# Side-chain swaps in an antibody Fv against ClpS

This site on the bacterial Clp protease adapter ClpS posed a mixed chemical problem. A binder had to cover methionine, isoleucine and leucine side chains on helices while accommodating nearby aspartates and a polar loop.

Target sequence: MANEFEVELDNDVKLEEPKKYKVFLLNDDYSTMDFVIDVLVKVFRKSQDEAAQIMLNIHNKGKELCGVYTHEIAATKVAQVTTMAREKGFPLKAIMEEE

Starting Fv: VH: EVQLVQSGAEVKKPGSSVKVSCKASGYTERYAIDSWVRQAPGQGLEWMGEIIPTFQTTYYAQKFQGRVTITADESTSTAYMELSSLRSEDTAVYYCARVESERKAIMYWGQGTLVTVSS VL: NFMLTQPHSVSESPGKTVTISCTRSSGSIEMRTVQWYQQRPGSAPTTVIYRNRRRPSGVPDRFSGSIDSSSNSASLTISGLKTEDEADYYCQSNGYIYTTRVFGGGTKLTVL

Predicted complex (target, then binder):
Amino acid sequence: MANEFEVELDNDVKLEEPKKYKVFLLNDDYSTMDFVIDVLVKVFRKSQDEAAQIMLNIHNKGKELCGVYTHEIAATKVAQVTTMAREKGFPLKAIMEEE
Amino acid sequence: EVQLVQSGAEVKKPGSSVKVSCKASGYTERYAIDSWVRQAPGQGLEWMGEIIPTFQTTYYAQKFQGRVTITADESTSTAYMELSSLRSEDTAVYYCARVESERKAIMYWGQGTLVTVSS
Amino acid sequence: NFMLTQPHSVSESPGKTVTISCTRSSGSIEMRTVQWYQQRPGSAPTTVIYRNRRRPSGVPDRFSGSIDSSSNSASLTISGLKTEDEADYYCQSNGYIYTTRVFGGGTKLTVL
């Protein structure tokens, strides 16, 4: 008796979550605190209070996490930081690394 | 321009504390930093710590952690450095120094306050 | 942590040029800025160079700063030496990870 043909789809398939990337801002001796806060608000959508705290952490620790995103969004955030920094003549740098 | 005027010289006994004031006049940036540097007789400059008054956030050199307290009163434009458990090795001139946020460097120095610790 | 090493003393004649070195013990000197302070006897320090080579208003252009990556050092150069340049000179830079300011040991400049 042949009754073994069954296909288990959907119930056993787990969609792999997209890889996430941390985006950090790095401290430097040129970018002003006002500018770093402005980047955190405009690029990373932080409130003023959150941006100030992240800025202080960058100042104190040398870098700080600004957000976690999919690869394409993280790359866009890094590019936006670079663009804003170059427009103002600052060397502010963002990096991304896999979570 | 910014001027920094410090409190007068002090003579202290070992085991006591000293609190030096630094009053700023002139234009002050929003995120200016009040830094403290000391100089023992015949010695070099030594960074002690600093405060960002807008955030009341302090940073201390490891050597002074636990003995130094830096505070700031924005309403009077005055910063304070308190050093406790004084020893003879703490005999020094204590300077306040203003870090400009635009230049991210010390740009102004107070006149210095001599603290003498003797038994 | 890191140290900034300066010669203990240098001397040179009026009108000549002197260079004072400042060598960083760990981490790249290029990755943080270097400041220079002048301290005349009995006086508070004054800033003569910030951000490697910039002069505050009122500092003569005979004061200049430079960075040498190959020796991991900064230099203060004073040309056209004057007797009023006789002072102690300190370099200063910052740590990478923590908010720290580190001064060099200082250099006594004698103008003879």

Every structure and every effect on binding described here was computed by a model, not measured. Numbering is sequential along each chain and follows no antibody scheme; binder residues are marked VH or VL.

In the starting model, VH Tyr31, Ile52, Phe55 and Tyr59 lay against the ClpS helices, and VH Arg30 formed a salt bridge with ClpS Asp34. VH Lys104 and several VL residues gathered around the target loop bearing Asp29 and Tyr30. This design was the first baseline, and each candidate was built on, and compared with, the best one so far.

## VL Ile97 to Arg

Swapping VL Ile97 to Arg in CDR-L3 left predicted binding about the same. Isoleucine had shared a backbone hydrogen bond with ClpS Lys61, whereas arginine only grazed Asn60, and VL Asn94 lost its bond to ClpS Asp29. Neither bond appeared essential, and the baseline stayed.

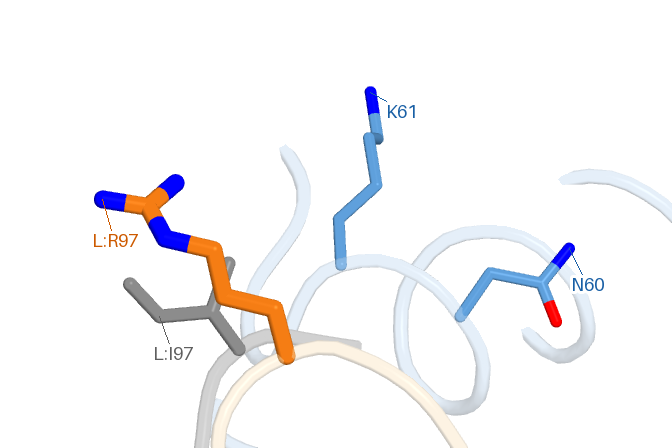
VL Ile97 to Arg beside ClpS Asn60 and Lys61, with the old side chain gray, the new one orange and target residues blue. Only one of the repeated predictions is pictured each time, with dashes for its possible hydrogen bonds; the text follows the consensus of the predictions, so the two can differ.

## VL Ile97 to Glu

VL Ile97 to Glu performed on a par with the baseline in silico and was not kept. The backbone bond gave way to glancing contacts with ClpS Asn60, Lys61 and Gly62. Tolerance of either charge suggested a peripheral side chain.

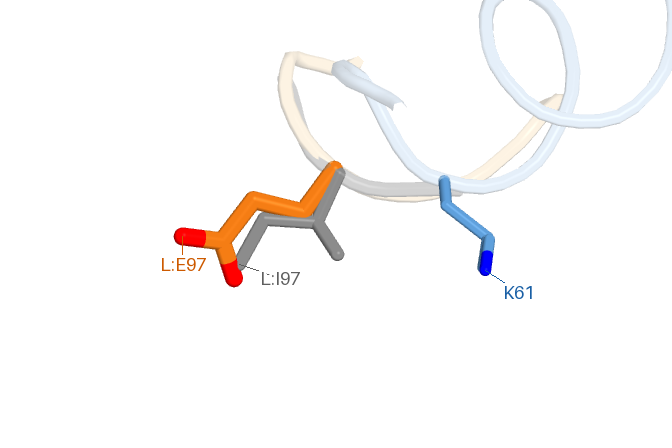
VL Ile97 to Glu beside ClpS Lys61.

## VL Asn94 to Lys

VL Asn94 to Lys, also in CDR-L3, was predicted to strengthen binding and became the baseline. Asparagine had hydrogen-bonded to ClpS Asp29; lysine merely brushed His59, but VL Arg32 gained a salt bridge to that aspartate. The benefit may have been indirect, through better charge pairing around the acidic loop.

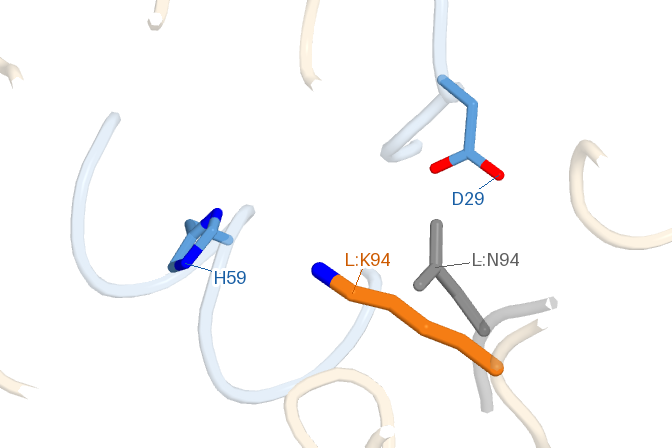
VL Asn94 to Lys with ClpS Asp29 and His59.

## VH Phe55 to Tyr

In CDR-H2, VH Phe55 to Tyr was expected to reduce affinity sharply. Phenylalanine had rested against ClpS Ala52, Met55 and Leu56. Tyrosine lost Met55, and a new contact between VH Glu102 and ClpS Thr32 did not compensate. The added hydroxyl probably suited this nonpolar patch poorly, and phenylalanine stayed.

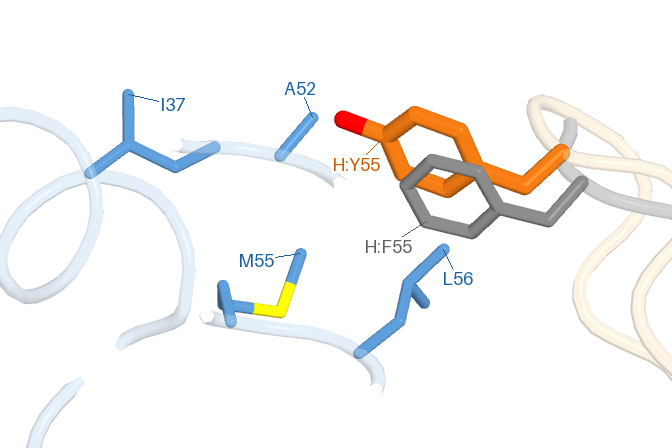
VH Phe55 to Tyr among ClpS Ile37, Ala52, Met55 and Leu56.

## VL Tyr98 to Gln

The candidate carrying VL Tyr98 to Gln was less likely to bind, by the model, and was set aside. This CDR-L3 ring had lain against ClpS Lys61 and Gly62, while glutamine only skimmed Asn60. A flexible amide presumably covered that stretch less well than a broad ring.

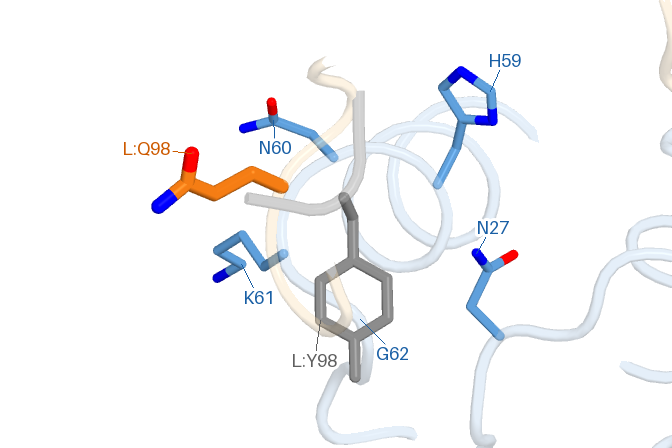
VL Tyr98 to Gln near ClpS His59, Asn60, Lys61 and Gly62.

## VH Tyr31 to Asp

VH Tyr31 to Asp, in CDR-H1, underperformed badly in silico. Tyrosine had covered ClpS Met33, Asp34 and Ile37. The candidate could not be placed reliably, so its contacts were unknown, but a carboxylate would plausibly be unwelcome beside an acid and nonpolar side chains.

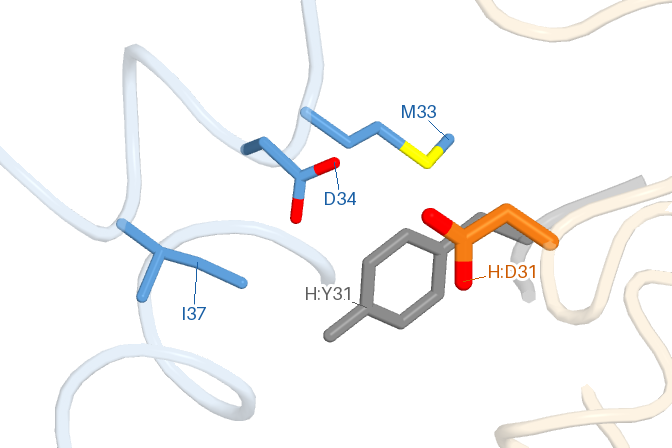
VH Tyr31 to Asp, laid onto the baseline pose, with ClpS Met33, Asp34 and Ile37.

## VH Tyr31 to Val

VH Tyr31 to Val was predicted to weaken binding greatly. Again no dependable pose emerged, so charge could not be the whole story at this position. Valine branches close to the backbone and may have fitted the loop or the facing helix poorly. Tyrosine remained.

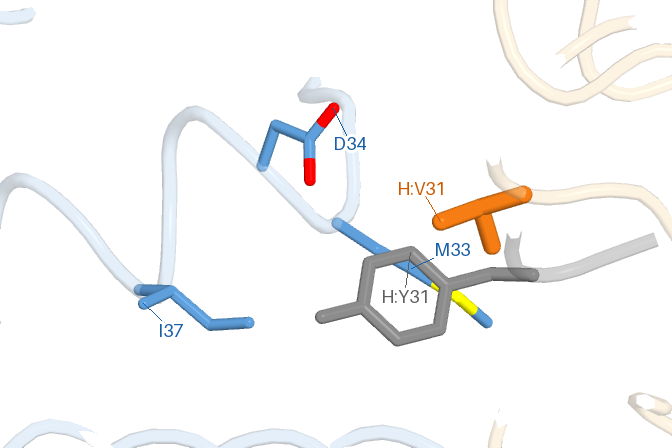
VH Tyr31 to Val with ClpS Met33, Asp34 and Ile37.

## VH Ser101 to Asp

In CDR-H3, VH Ser101 to Asp was expected to enhance affinity and was carried forward. Serine had made no consistent contact; aspartate settled against ClpS Thr32 and Met33 and hydrogen-bonded to the Met33 backbone. Met33 begins a helix, where unpaired backbone NH groups generally welcome a carboxylate, a likely reason for the gain.

Elsewhere, VL Lys94 replaced VL Arg32 as the salt-bridge partner of ClpS Asp29, and VH Lys104 lost its bond to the ClpS Asp28 backbone.

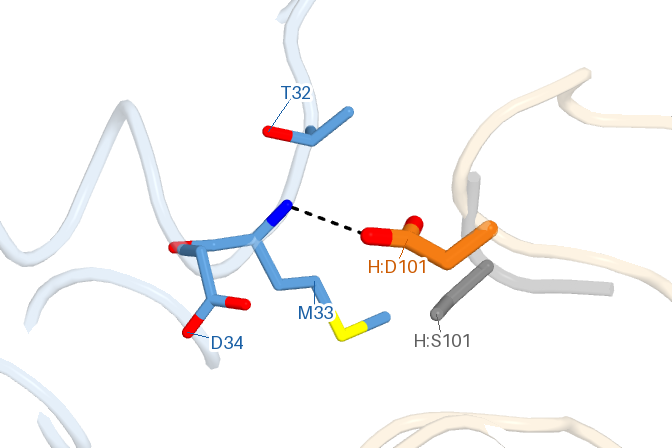
VH Ser101 to Asp beside ClpS Thr32, Met33 and Asp34.

## VH Asp101 to Ile

With VH Asp101 to Ile, the Fv was far less likely to bind, by the model. Its placement was too uncertain to read contacts from. An isoleucine side chain cannot accept the hydrogen bond from ClpS Met33, which probably contributed, and aspartate stayed.

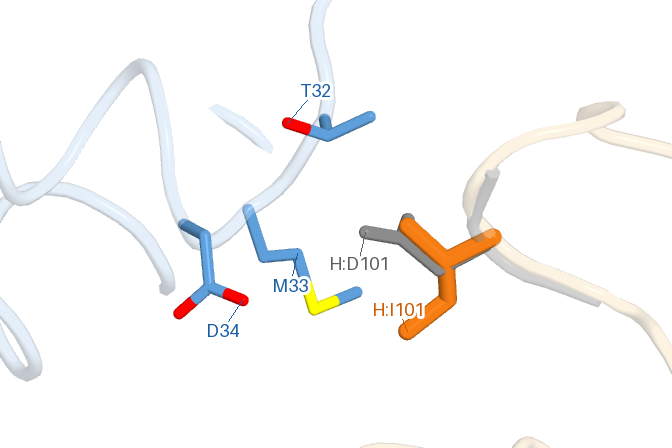
VH Asp101 to Ile, laid onto the baseline pose, with ClpS Thr32, Met33 and Asp34.

## VH Asp101 to Trp

VH Asp101 to Trp was expected to hurt severely and was dropped. The indole reached ClpS Met33, Met55 and His59, but the pose shifted and VH Glu102 took over the bond to the Met33 backbone. VH Arg30 lost its salt bridge, and VH Tyr31 traded ClpS Asp34 and Ile37 for Met55. Making room for the ring seemed to unsettle its neighbors.

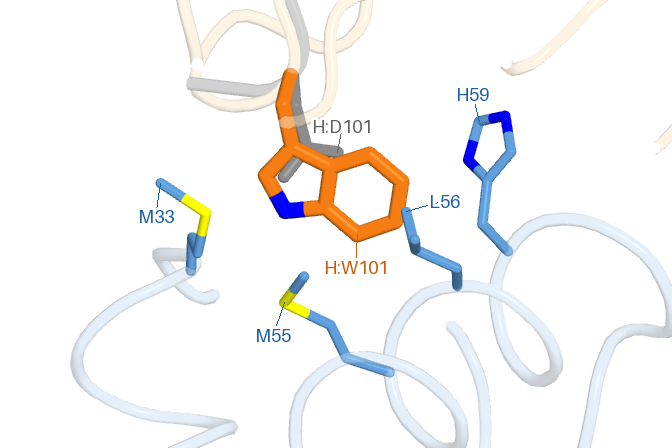
VH Asp101 to Trp, with the old binder laid onto the new pose, near ClpS Met33, Met55, Leu56 and His59.

## VH Tyr31 to Arg

A large drop in predicted affinity followed VH Tyr31 to Arg, so the baseline held. The model found no convincing arrangement for the complex. A long cation might have paired with ClpS Asp34, but was perhaps ill suited to the adjoining Met33 and Ile37 that tyrosine had covered.

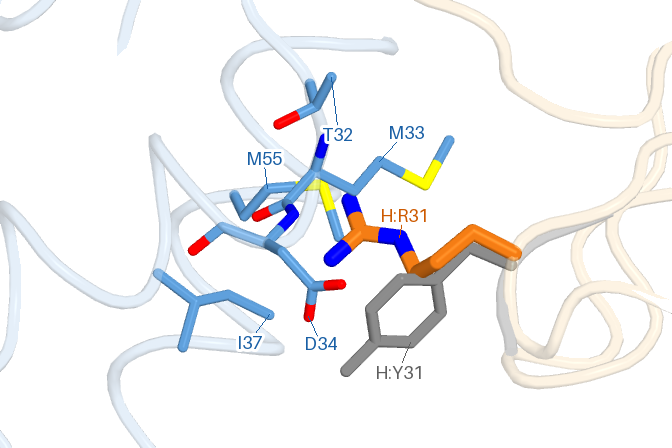
VH Tyr31 to Arg, laid onto the baseline pose, near ClpS Met33, Asp34 and Ile37.

## VH Tyr31 to Lys

VH Tyr31 to Lys fell far short of the baseline in silico. Lysine found no lasting partner, and the Fv moved. The VH Arg30 salt bridge disappeared, as did a hydrogen bond from VH Tyr59 to ClpS Asn60 and the contact of VH Lys104 with ClpS Tyr30. Charge of either sign seemed poorly accommodated here.

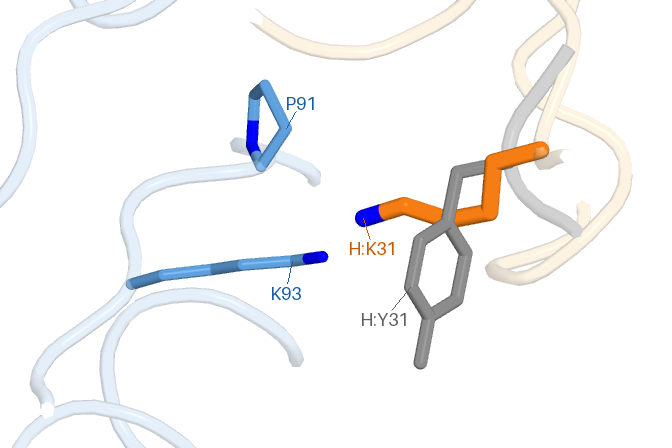
VH Tyr31 to Lys, with the old binder laid onto the new pose, near ClpS Pro91 and Lys93.

## VH Asp101 to Thr

Swapping VH Asp101 to Thr was predicted to weaken binding markedly, and aspartate was retained. Threonine still touched ClpS Met33 but lost Thr32 and the backbone hydrogen bond, although VH Lys104 regained its bond to ClpS Asp28. Similar size was apparently no substitute for a carboxylate.

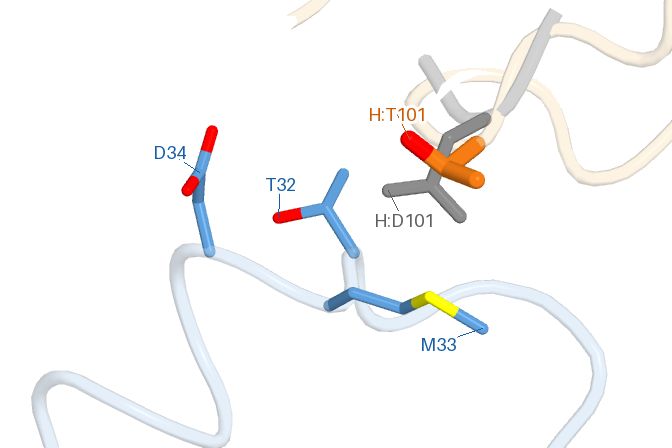
VH Asp101 to Thr beside ClpS Thr32, Met33 and Asp34.

## VH Tyr31 to Ala

VH Tyr31 to Ala left expected affinity essentially unchanged and was not adopted. Alanine kept only a faint contact with ClpS Met33, but VH Ile33, Ile52 and Phe55 all closed onto that methionine. The ring was thus dispensable in the model. A small neutral residue may have let its neighbors compensate where branched valine and the charged residues did not.

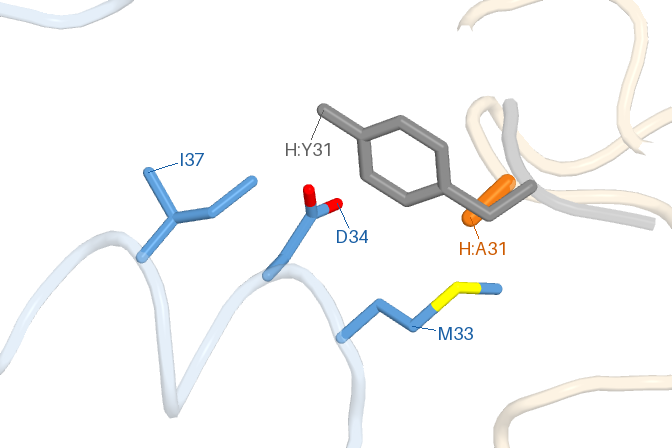
VH Tyr31 to Ala with ClpS Met33, Asp34 and Ile37.

## VL Arg54 to Glu

VL Arg54 to Glu, in CDR-L2, outperformed the baseline in silico and replaced it. Neither residue engaged the target consistently. The salt bridge to ClpS Asp29 passed from VL Lys94 back to VL Arg32, VL Thr33 lost its side-chain bond to that aspartate, and VL Thr99 no longer leaned on ClpS His59. These contacts did not explain the gain; relief of charge repulsion in an arginine-rich loop was one possibility.

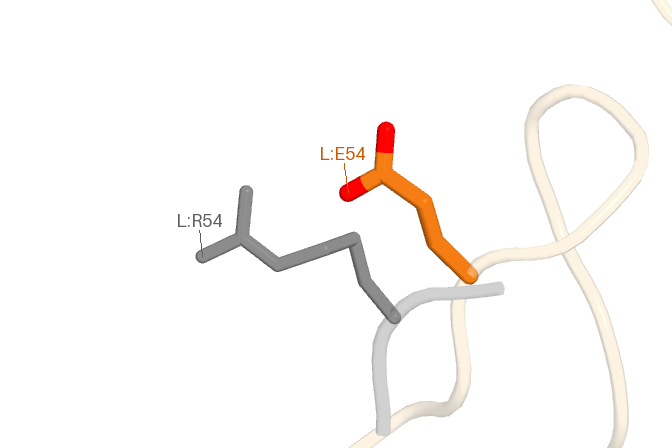
VL Arg54 to Glu, with no ClpS residue near enough to draw.

## VH Asp101 to Phe

VH Asp101 to Phe was expected to reduce affinity steeply and was not kept. Like tryptophan, phenylalanine reached ClpS Met33, Met55 and His59, leaving the Met33 backbone bond to VH Glu102. Meanwhile VH Tyr31 lost ClpS Asp34, and VH Phe55 lost ClpS Ala52 and Met55. The new ring probably competed for space with the aromatics already there.

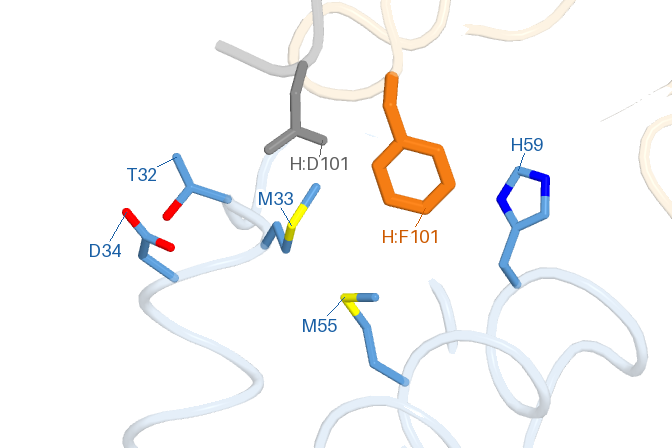
VH Asp101 to Phe among ClpS Thr32, Met33, Asp34, Met55 and His59.

## VL Arg53 to Asn

In CDR-L2, VL Arg53 to Asn was expected neither to help nor to hurt appreciably. Neither side chain had a regular partner on ClpS, and arginine stayed. Removing positive charge from this loop did not appear to be a general recipe.

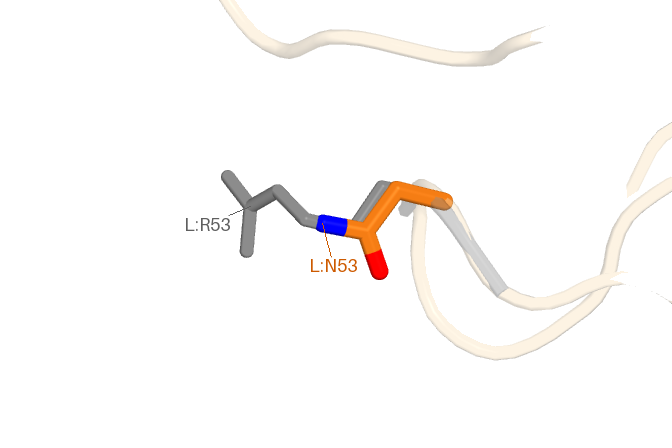
VL Arg53 to Asn, with no ClpS residue close enough to show.

## VH Asp101 to Ser

VH Asp101 to Ser, which restored the starting residue, underperformed the baseline by a wide margin in silico. Serine only grazed ClpS Thr32 and gave up both the packing and the hydrogen bond with Met33. VH Lys104 recovered its bond to the ClpS Asp28 backbone, but, as with threonine, this seemed a poor exchange for capping the helix. Aspartate remained.

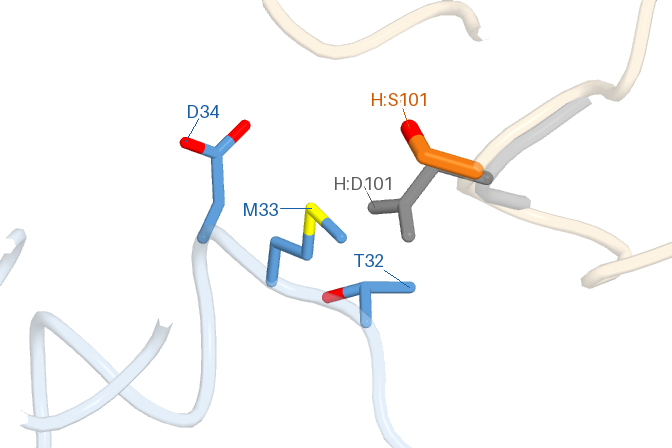
VH Asp101 to Ser beside ClpS Thr32, Met33 and Asp34.

## VL Asn94 to Lys, VH Ser101 to Asp and VL Arg54 to Glu together

The best design carried these three swaps. It far outperformed the starting Fv in silico, and its interface was predicted with confidence.

Final Fv: VH: EVQLVQSGAEVKKPGSSVKVSCKASGYTERYAIDSWVRQAPGQGLEWMGEIIPTFQTTYYAQKFQGRVTITADESTSTAYMELSSLRSEDTAVYYCARVEDERKAIMYWGQGTLVTVSS VL: NFMLTQPHSVSESPGKTVTISCTRSSGSIEMRTVQWYQQRPGSAPTTVIYRNRERPSGVPDRFSGSIDSSSNSASLTISGLKTEDEADYYCQSKGYIYTTRVFGGGTKLTVL

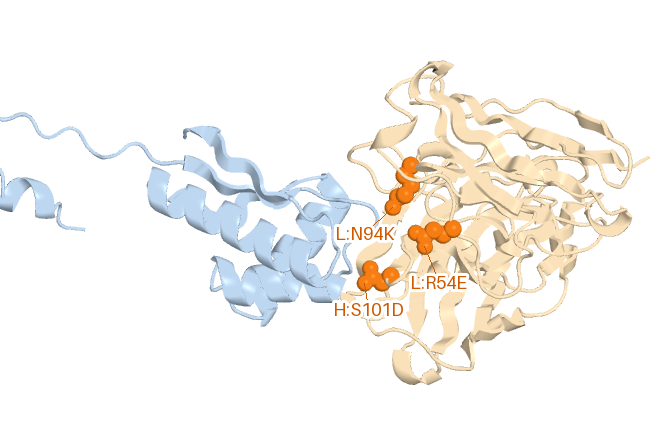
The whole final complex, with ClpS pale blue, the Fv pale orange and the side chains that differ from the start as orange spheres.

## What the predictions favored against ClpS

At the helix beginning with ClpS Met33, the predictions favored a short carboxylate able to bond to the backbone, supplied by VH Asp101. Small hydroxyl residues, isoleucine and aromatic rings all fared far worse there.

The helical surface was covered by rings. VH Phe55 lay on ClpS Ala52, Met55 and Leu56, where even an added hydroxyl was strongly disfavored, and VH Tyr59 lay on ClpS His59 and Asn60. At VH position 31, facing ClpS Met33, Asp34 and Ile37, tyrosine and alanine served about equally.

The target loop at Asp29 and Tyr30 was held by basic and polar side chains: VH Lys104 and VL Arg32, Thr33 and Arg51. Like VH Tyr59, these were never varied, so the case for them rested on modelled contacts alone. The model also preferred lysine at VL 94, glutamate at VL 54 and tyrosine over glutamine at VL 98, while VL 53 and 97 tolerated the swaps tried.

By these predictions, the changes to avoid above all were replacing the carboxylate at VH 101, adding polarity at VH 55, and putting valine or a charge at VH 31.